Scientist: A glutamine on a strand of the target meets both the strand and the helix of our 66-residue minibinder. The target is TsaE, a tRNA threonylcarbamoyladenosine biosynthesis protein from a Bacillota bacterium.

The target sequence is: MEAYFTSESLKQTQELAASLTPLLRPGDTLVLTGAMGAGKTHFVQALLAPICPGQLVQSPTFSLVNIYQAPQFSVFHVDFYRLNSEAELWAAGWEDYLDTTGLLLIEWGLRFPTALPLDYLQIELVATGESSRRLLLSPLGARGEQLKEEWLNAVASH

The starting binder is: MPAEFDSPAKPLAIRVNDPDGGTVVRSLVERLDSEETREEFRRMLREAIEEVEENLERRRRRRRRR

Backbone model:
Amino acid sequence: MEAYFTSESLKQTQELAASLTPLLRPGDTLVLTGAMGAGKTHFVQALLAPICPGQLVQSPTFSLVNIYQAPQFSVFHVDFYRLNSEAELWAAGWEDYLDTTGLLLIEWGLRFPTALPLDYLQIELVATGESSRRLLLSPLGARGEQLKEEWLNAVASH
Amino acid sequence: MPAEFDSPAKPLAIRVNDPDGGTVVRSLVERLDSEETREEFRRMLREAIEEVEENLERRRRRRRRR
Repeated sequence: MEAYFTSESLKQTQELAASLTPLLRPGDTLVLTGAMGAGKTHFVQALLAPICPGQLVQSPTFSLVNIYQAPQFSVFHVDFYRLNSEAELWAAGWEDYLDTTGLLLIEWGLRFPTALPLDYLQIELVATGESSRRLLLSPLGARGEQLKEEWLNAVASH
Repeated sequence: MPAEFDSPAKPLAIRVNDPDGGTVVRSLVERLDSEETREEFRRMLREAIEEVEENLERRRRRRRRR
């Protein structure tokens, strides 16, 4: 019923992230959730390392958006934490992000659930030990479901 | 720590990372509390998106010429 991965080390978590990277398509959305210190930034760094080498991947919490440039698409790494309302999100140009064919990586996205795209994959990182994690997968829409299933299959085939 | 309601503004920024490792800050605004500041931030966002899309298309042309 519930889909998830377990990871016993930082290396395994990085390998899980890197296994997702080749499955991403232009226009995909990932919603990243989890407590501070759960490893969201490390996950994004591992996810983007194969396609954005040399680019400084850091949390956008102290900015609205960090943009990275991958060979096949742009990556919009956005954090809703600092926004005071959904109205402020739209005023900041959220419609323009939704019109791109880039990859959206949204931290704190459940703050404004009605602003999210119709299709996404939510990944919740839950610390289960110092270096161990559980990654809970919650898809929305047909593309979110497809991405979840492709990721599960990729990990299961080694 | 107090919430960020009406304390000194923490600027909203658009950061663009270049494939060669550079980072450019396109916009810094303290708040989106006037139509003028909202229009400026959105304009800077559109310009940033256009730039990165142009870079992507330029890379695609180089690959096609091979």

How do they fit together?

Colleague: The binder's first strand pairs with target residues L64 to I67 and reaches that glutamine, Q69. Its helix runs from target A91 across to Q72. All structures and binding effects here, however believable, are computed rather than measured.

Scientist: The first round changes the binder by I14->V, N17->Q and V52->A. I14 touches target V65, N17 meets Q55 and I67 through Q69, and V52 rests on I67 and Q69. Is this likely to strengthen binding?

Colleague: No, it probably weakens it greatly, so the start remains the parent. No reliable placement emerges. The smaller side chains may leave the target strand poorly covered.

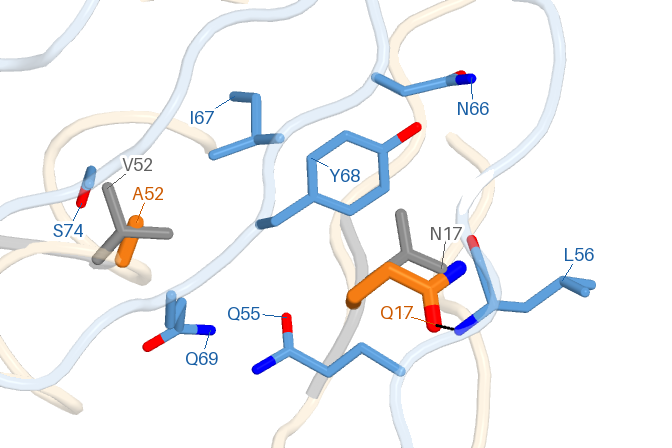
Binder changes N17->Q and V52->A near target Q55, I67, Y68 and Q69, with old side chains gray, new ones orange and target residues blue. Each close-up shows one of several predicted models, with close polar atoms joined by dashes; the text goes by what most predictions agree on, which may be fewer bonds.

Scientist: Do A13->W, I14->Y and L32->S improve predicted binding? On the strand, A13 touches target S63 and pairs with L64 and V65, while I14 meets V65. Loop residue L32 touches target A92.

Colleague: No, predicted binding is far worse, and the binder's position becomes uncertain. Bulky rings may crowd the strand pairing, or serine may give up useful nonpolar contact.

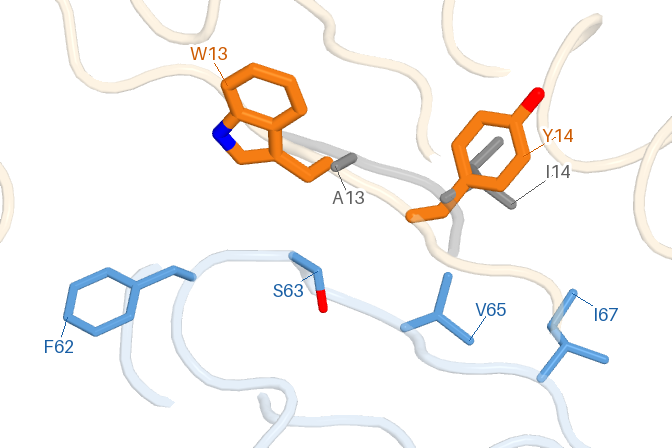
A13->W and I14->Y beside target F62, S63, V65 and I67.

Scientist: With D18->V, V52->I and L56->N, would modelled binding suffer? D18 grazes target Q55 and Q69. On the helix, V52 meets target I67 and Q69, and L56 lies against Q72 and F73.

Colleague: Yes, it is expected to suffer badly, with no dependable arrangement. Polar asparagine may suit target F73 poorly, though either other change could be responsible.

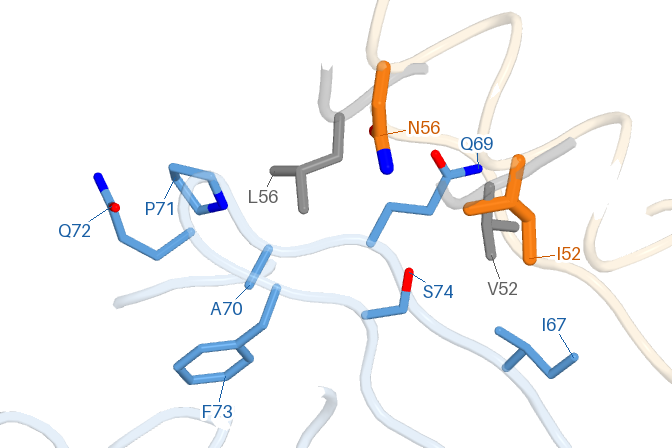
V52->I and L56->N with target I67, Q69, Q72 and F73.

Scientist: Are I14->V and V52->A alone likely to strengthen binding? They trim the side chains touching target V65, I67 and Q69.

Colleague: No, they probably weaken it greatly, again leaving the complex unresolved. So the first round's loss doesn't require N17->Q. At least one of these side chains seems to need its bulk to fit against the target strand.

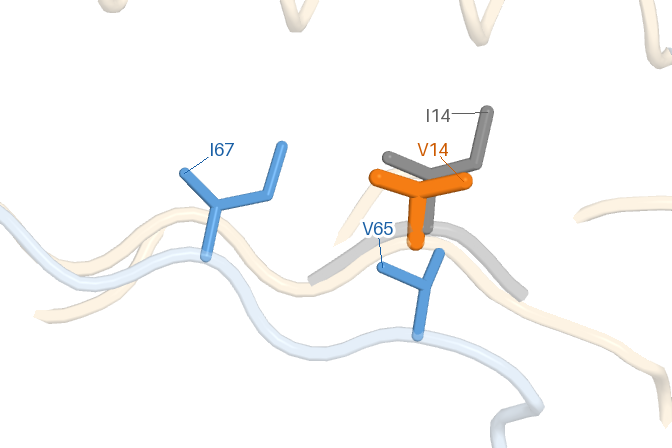
I14->V next to target V65 and I67.

Scientist: Do E4->F, N17->R and L32->A raise predicted affinity? Loop residue E4 brushes target N84, N17 lies against Q55 and Y68 while bonding to I67 and Q69, and L32 touches A92.

Colleague: No, predicted affinity falls sharply, and no contacts can be trusted. Arginine may be too long to mimic asparagine's hydrogen bond to the target backbone, but its effect isn't isolated.

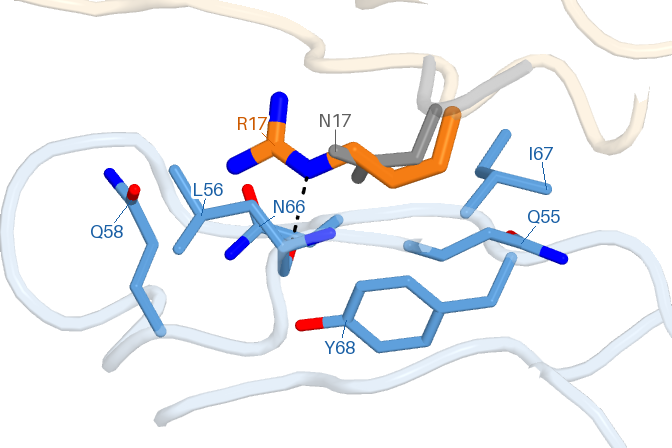
N17->R among target Q55, N66, I67 and Y68.

Scientist: If the helix took R46->Q, R59->Y and R60->M, would predicted binding suffer? R46 forms a salt bridge with target D96, and R59 and R60 bond to the backbone of target A70 and Q72.

Colleague: Yes, the prediction is much worse, with no settled binding mode. Removing these arginines together may cost too many polar anchors along the helix.

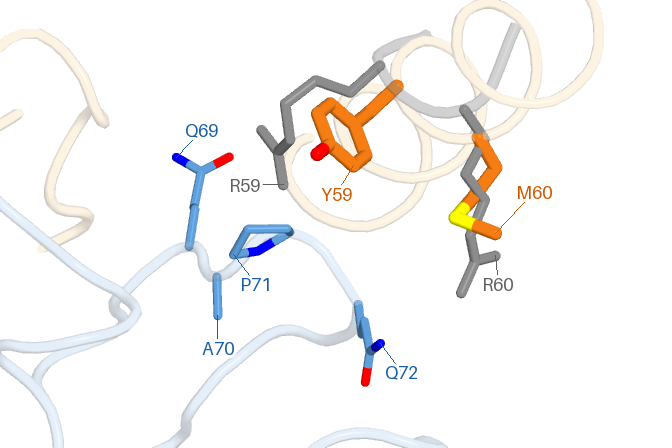
R59->Y and R60->M by target Q69, A70, P71 and Q72.

Scientist: Are A3->D, L56->I and R60->Q likely to strengthen binding? A3 has no lasting contact, L56 touches target Q72 and F73, and R60 bonds to the Q72 backbone.

Colleague: Yes, likely, and this becomes the parent. I56 keeps leucine's partners and adds target Q69 and S74, while Q60 only skims P71 and Q72. Binder R59 switches from target A70 to Q69, which loses its bond to binder N55. Binder K10 and R63 gain contact with target F62 and P71, respectively. Isoleucine's branching may fit this patch better, though the credit belongs to the whole set.

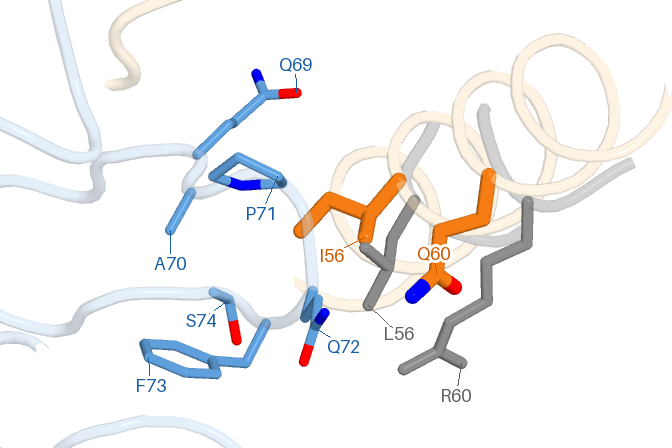
L56->I and R60->Q with target Q69, P71, Q72, F73 and S74.

Scientist: Do A13->N and A48->L make the modelled binder bind better? A13 sits against target S63, and helix residue A48 just reaches I67.

Colleague: No, it is predicted to bind far worse than the new parent and can't be placed reliably. Both alanines face the target strand, where larger side chains may not fit.

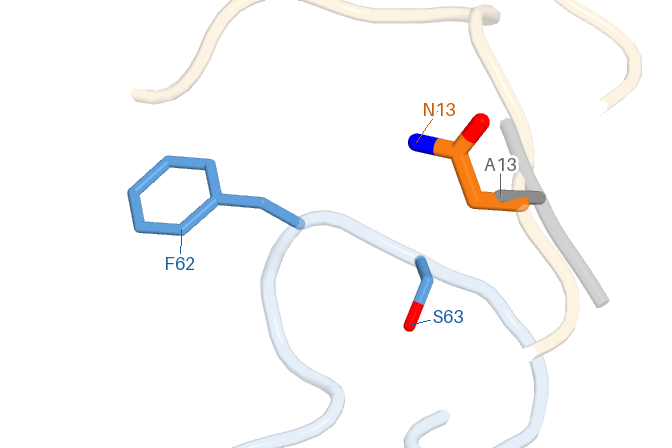
A13->N beside target F62 and S63.

Scientist: Would predicted binding suffer with L45->T, R46->K and I56->V? L45 touches target G93 and Y97, R46 pairs with D96, and I56 covers Q69 and Q72 through S74.

Colleague: No, it is expected to hold steady, so the parent stays. T45 keeps target Y97 and bonds to the A92 backbone, K46 loses the salt bridge, and V56 loses Q72. Binder R42 moves its backbone partner from target A91 to W90, I49 reaches Y97, and Q60 bonds to the Q72 backbone. The gains may offset the losses.

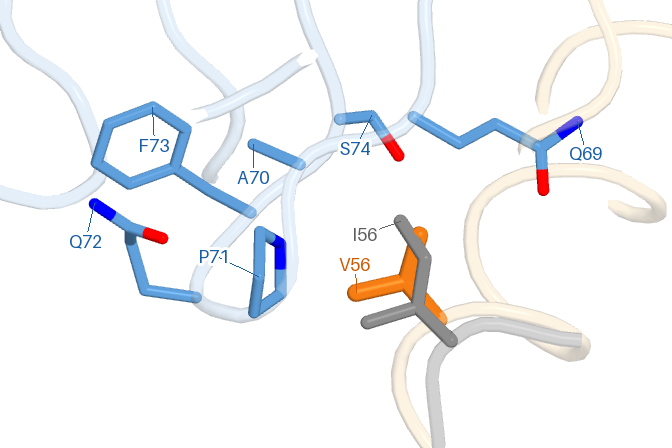
I56->V near target Q69, Q72, F73 and S74.

Scientist: Are E4->Q, L45->F and E53->D likely to strengthen binding? E4 now has no stable contact, L45 meets target G93 and Y97, and E53 grazes S74 and T100.

Colleague: No, they are probably neutral and aren't kept. F45 spreads over target V65, I67, F76, D96 and Y97, D53 only brushes S74, and binder R63 leaves target P71. This largely hydrophobic patch apparently has room for a ring, but the wider contact brings no net gain here.

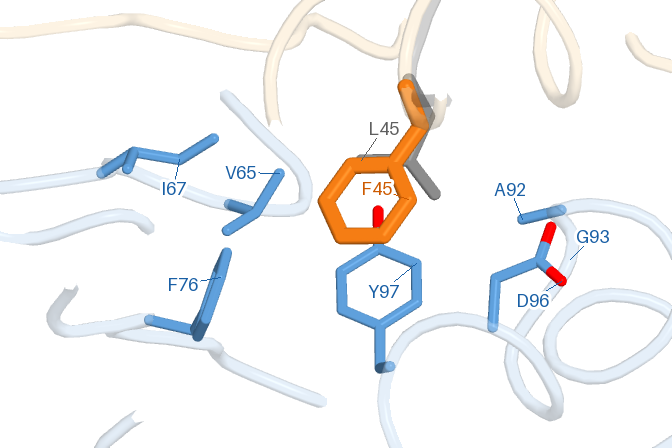
L45->F among target V65, I67, F76, D96 and Y97.

Scientist: Do D3->A, K10->T and N17->W improve computed binding? D3 has no regular partner, K10 touches target F62 and bonds through its backbone to R82, and N17 meets Q55 and I67 through Q69.

Colleague: No, computed binding drops steeply, and the docking is uncertain. Tryptophan may be too large for the end of the paired strand, though losing the lysine could also matter.

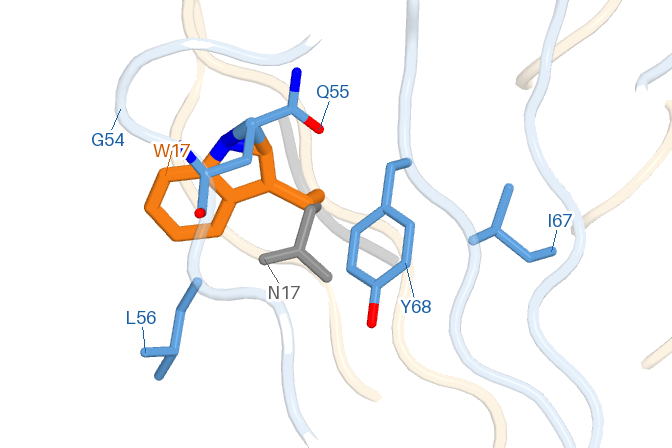
N17->W near target G54, Q55, I67 and Y68.

Scientist: With N17->F, R59->I and R63->L, would modelled binding suffer? N17 has those same partners, R59 hydrogen-bonds to target Q69, and R63 leans on P71.

Colleague: Yes, the expected loss is large, with no clear placement. Neither phenylalanine nor isoleucine offers a side-chain hydrogen bond, which may matter around target Q69.

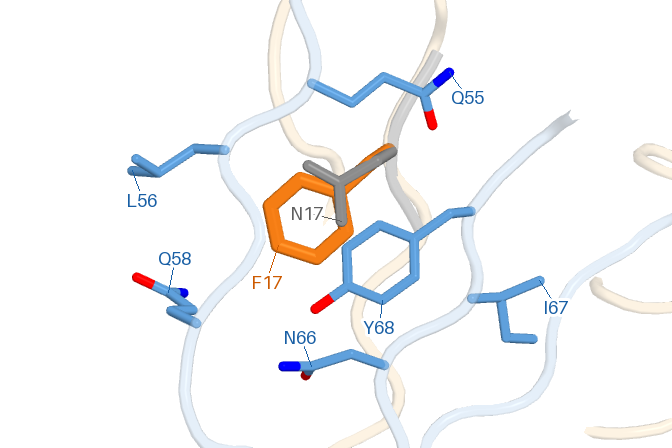
N17->F with target Q55, N66, I67 and Y68.

Scientist: Are E4->K, R38->D and N55->V likely to strengthen binding? E4 has no steady partner, while on the helix R38 touches target A91 and N55 skims Q69.

Colleague: No, they probably weaken it severely, and no trustworthy complex results. Target A91 lies in an acidic stretch with E88, E95 and D96, so aspartate might be repelled, although this round doesn't isolate that.

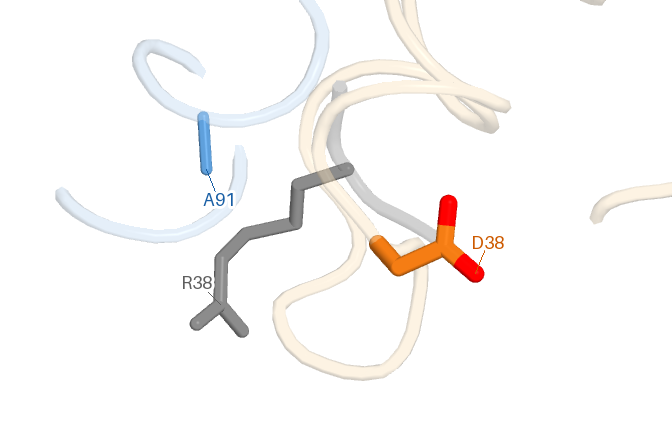
R38->D by target A91, with the variant laid onto the parent's pose.

Scientist: Do P11->L, E53->H and Q60->V raise predicted affinity? The old contacts are all faint: P11 with target F62, E53 with S74 and T100, and Q60 with P71 and Q72.

Colleague: No, predicted affinity stays about the same, and the parent is retained. L11 brushes target F62 and S63, H53 has no lasting contact, and V60 skims the same pair as before. Binder A9 gains a backbone bond to target R82, while K10 loses F62. These peripheral positions seem tolerant.

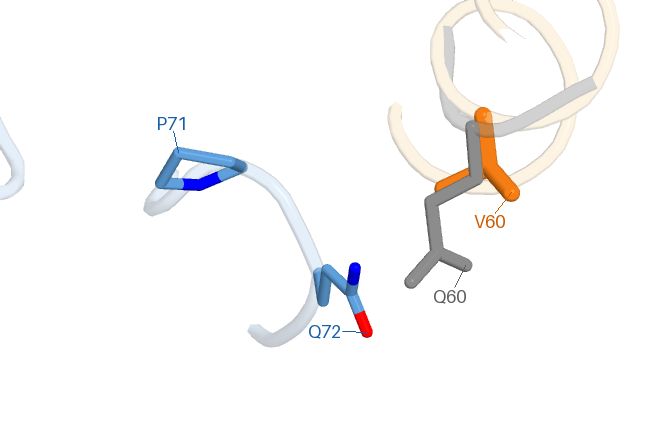
Q60->V beside target P71 and Q72.

Scientist: Would predicted binding suffer with S27->A, on the second strand, and R62->E, late in the helix? Neither old residue holds a target contact.

Colleague: No, it is actually expected to improve, and both changes enter the parent. Neither new residue engages the target, and binder N17 loses its touch on target Q55, so contacts don't explain the gain. Glutamate might ease repulsion within the binder's arginine-rich tail.

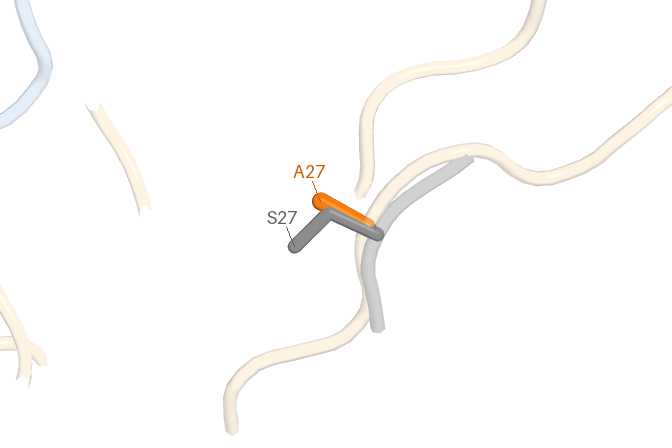
S27->A, with no target residue close enough to draw.

Scientist: Are P8->D, L28->V and E50->A likely to strengthen binding? They sit in a loop, the second strand and the helix, all without stable target contacts.

Colleague: No, they are probably neutral and aren't carried forward. The new side chains also stay off the target, which may be why little happens, although binder N17 regains target Q55.

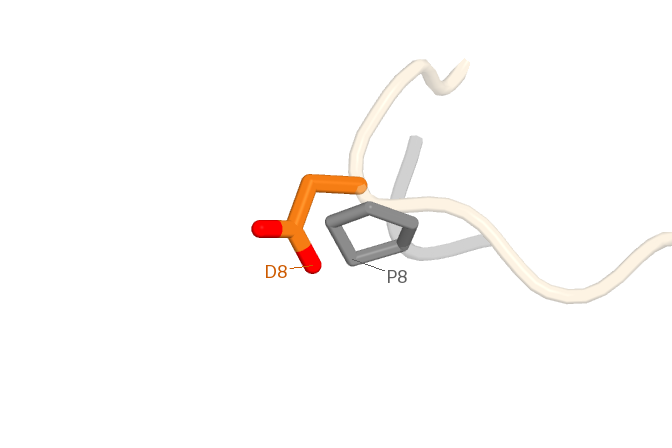
P8->D, with no target residue near enough to show.

Scientist: Do L45->E, V52->I and R59->K improve modelled binding? L45 touches target G93 and Y97, V52 meets I67 and Q69, and R59 bonds to Q69.

Colleague: No, modelled binding is far worse, and the interface is unresolved. Position 45 accepts threonine and phenylalanine in other rounds, so the trouble may be negative charge in a hydrophobic patch beside target D96. But V52->I also appears in an earlier large loss, and lysine may not replace R59.

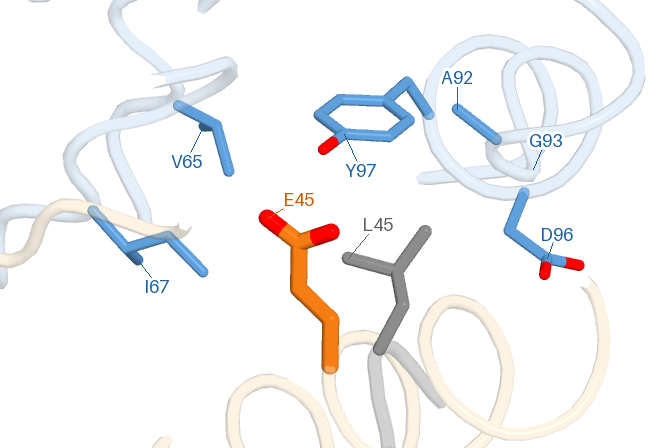
L45->E near target V65, I67, D96 and Y97, with the variant laid onto the parent's pose.

Scientist: If V24->A, M44->A and E50->A were made, would predicted binding suffer? V24 is on the second strand, the others are on the helix, and none steadily touches the target.

Colleague: No, it is predicted to improve, and all three are kept. The alanines make no lasting target contacts either, so the interface offers no explanation. Alanine favors helices, so positions 44 and 50 might steady the fold, though E50->A also belongs to a neutral round.

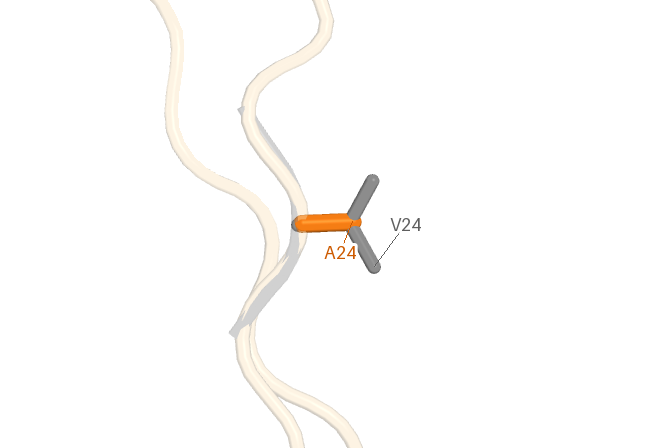
V24->A, with no target residue within drawing range.

Scientist: Which design comes out best overall?

Colleague: That one, which is predicted to bind far better than the start. It carries A3->D, V24->A, S27->A, M44->A, E50->A, L56->I, R60->Q and R62->E, and its interface is confidently modelled.

Its sequence is: MPDEFDSPAKPLAIRVNDPDGGTAVRALVERLDSEETREEFRRALREAIAEVEENIERRQRERRRR

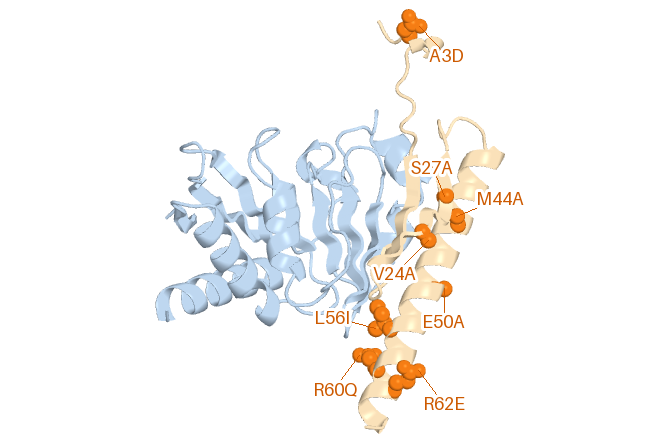
The whole final complex, with the target pale blue, the binder pale orange and side chains that differ from the start as orange spheres.

Scientist: What does this target want from a binder?

Colleague: The predictions favor a strand paired with target L64 to I67, carrying small A13, hydrophobic I14, R15 against target S63 and N66, and compact, polar N17. Along the helix, they favor nonpolar side chains: F41 on target L64 and A92, L45 on Y97, I49 on F76, V52 on I67, and I56 between Q69 and F73. Binder R38, R42 and R46 line the target's acidic stretch, though the D96 salt bridge seems dispensable when other contacts form. Binder R59 bonds to target Q69, and R63 meets P71. Some of these, including R15, F41, R42 and I49, are never varied, so their case rests on modelled contacts alone.

The predictions also favor several alanines away from the interface. They disfavor sets that enlarge binder position 13 or 17, resize 14 or 52, shrink L32, replace R59, or put an acid at 38 or 45. Since those changes come in groups, each is a suspect to avoid rather than a proven cause.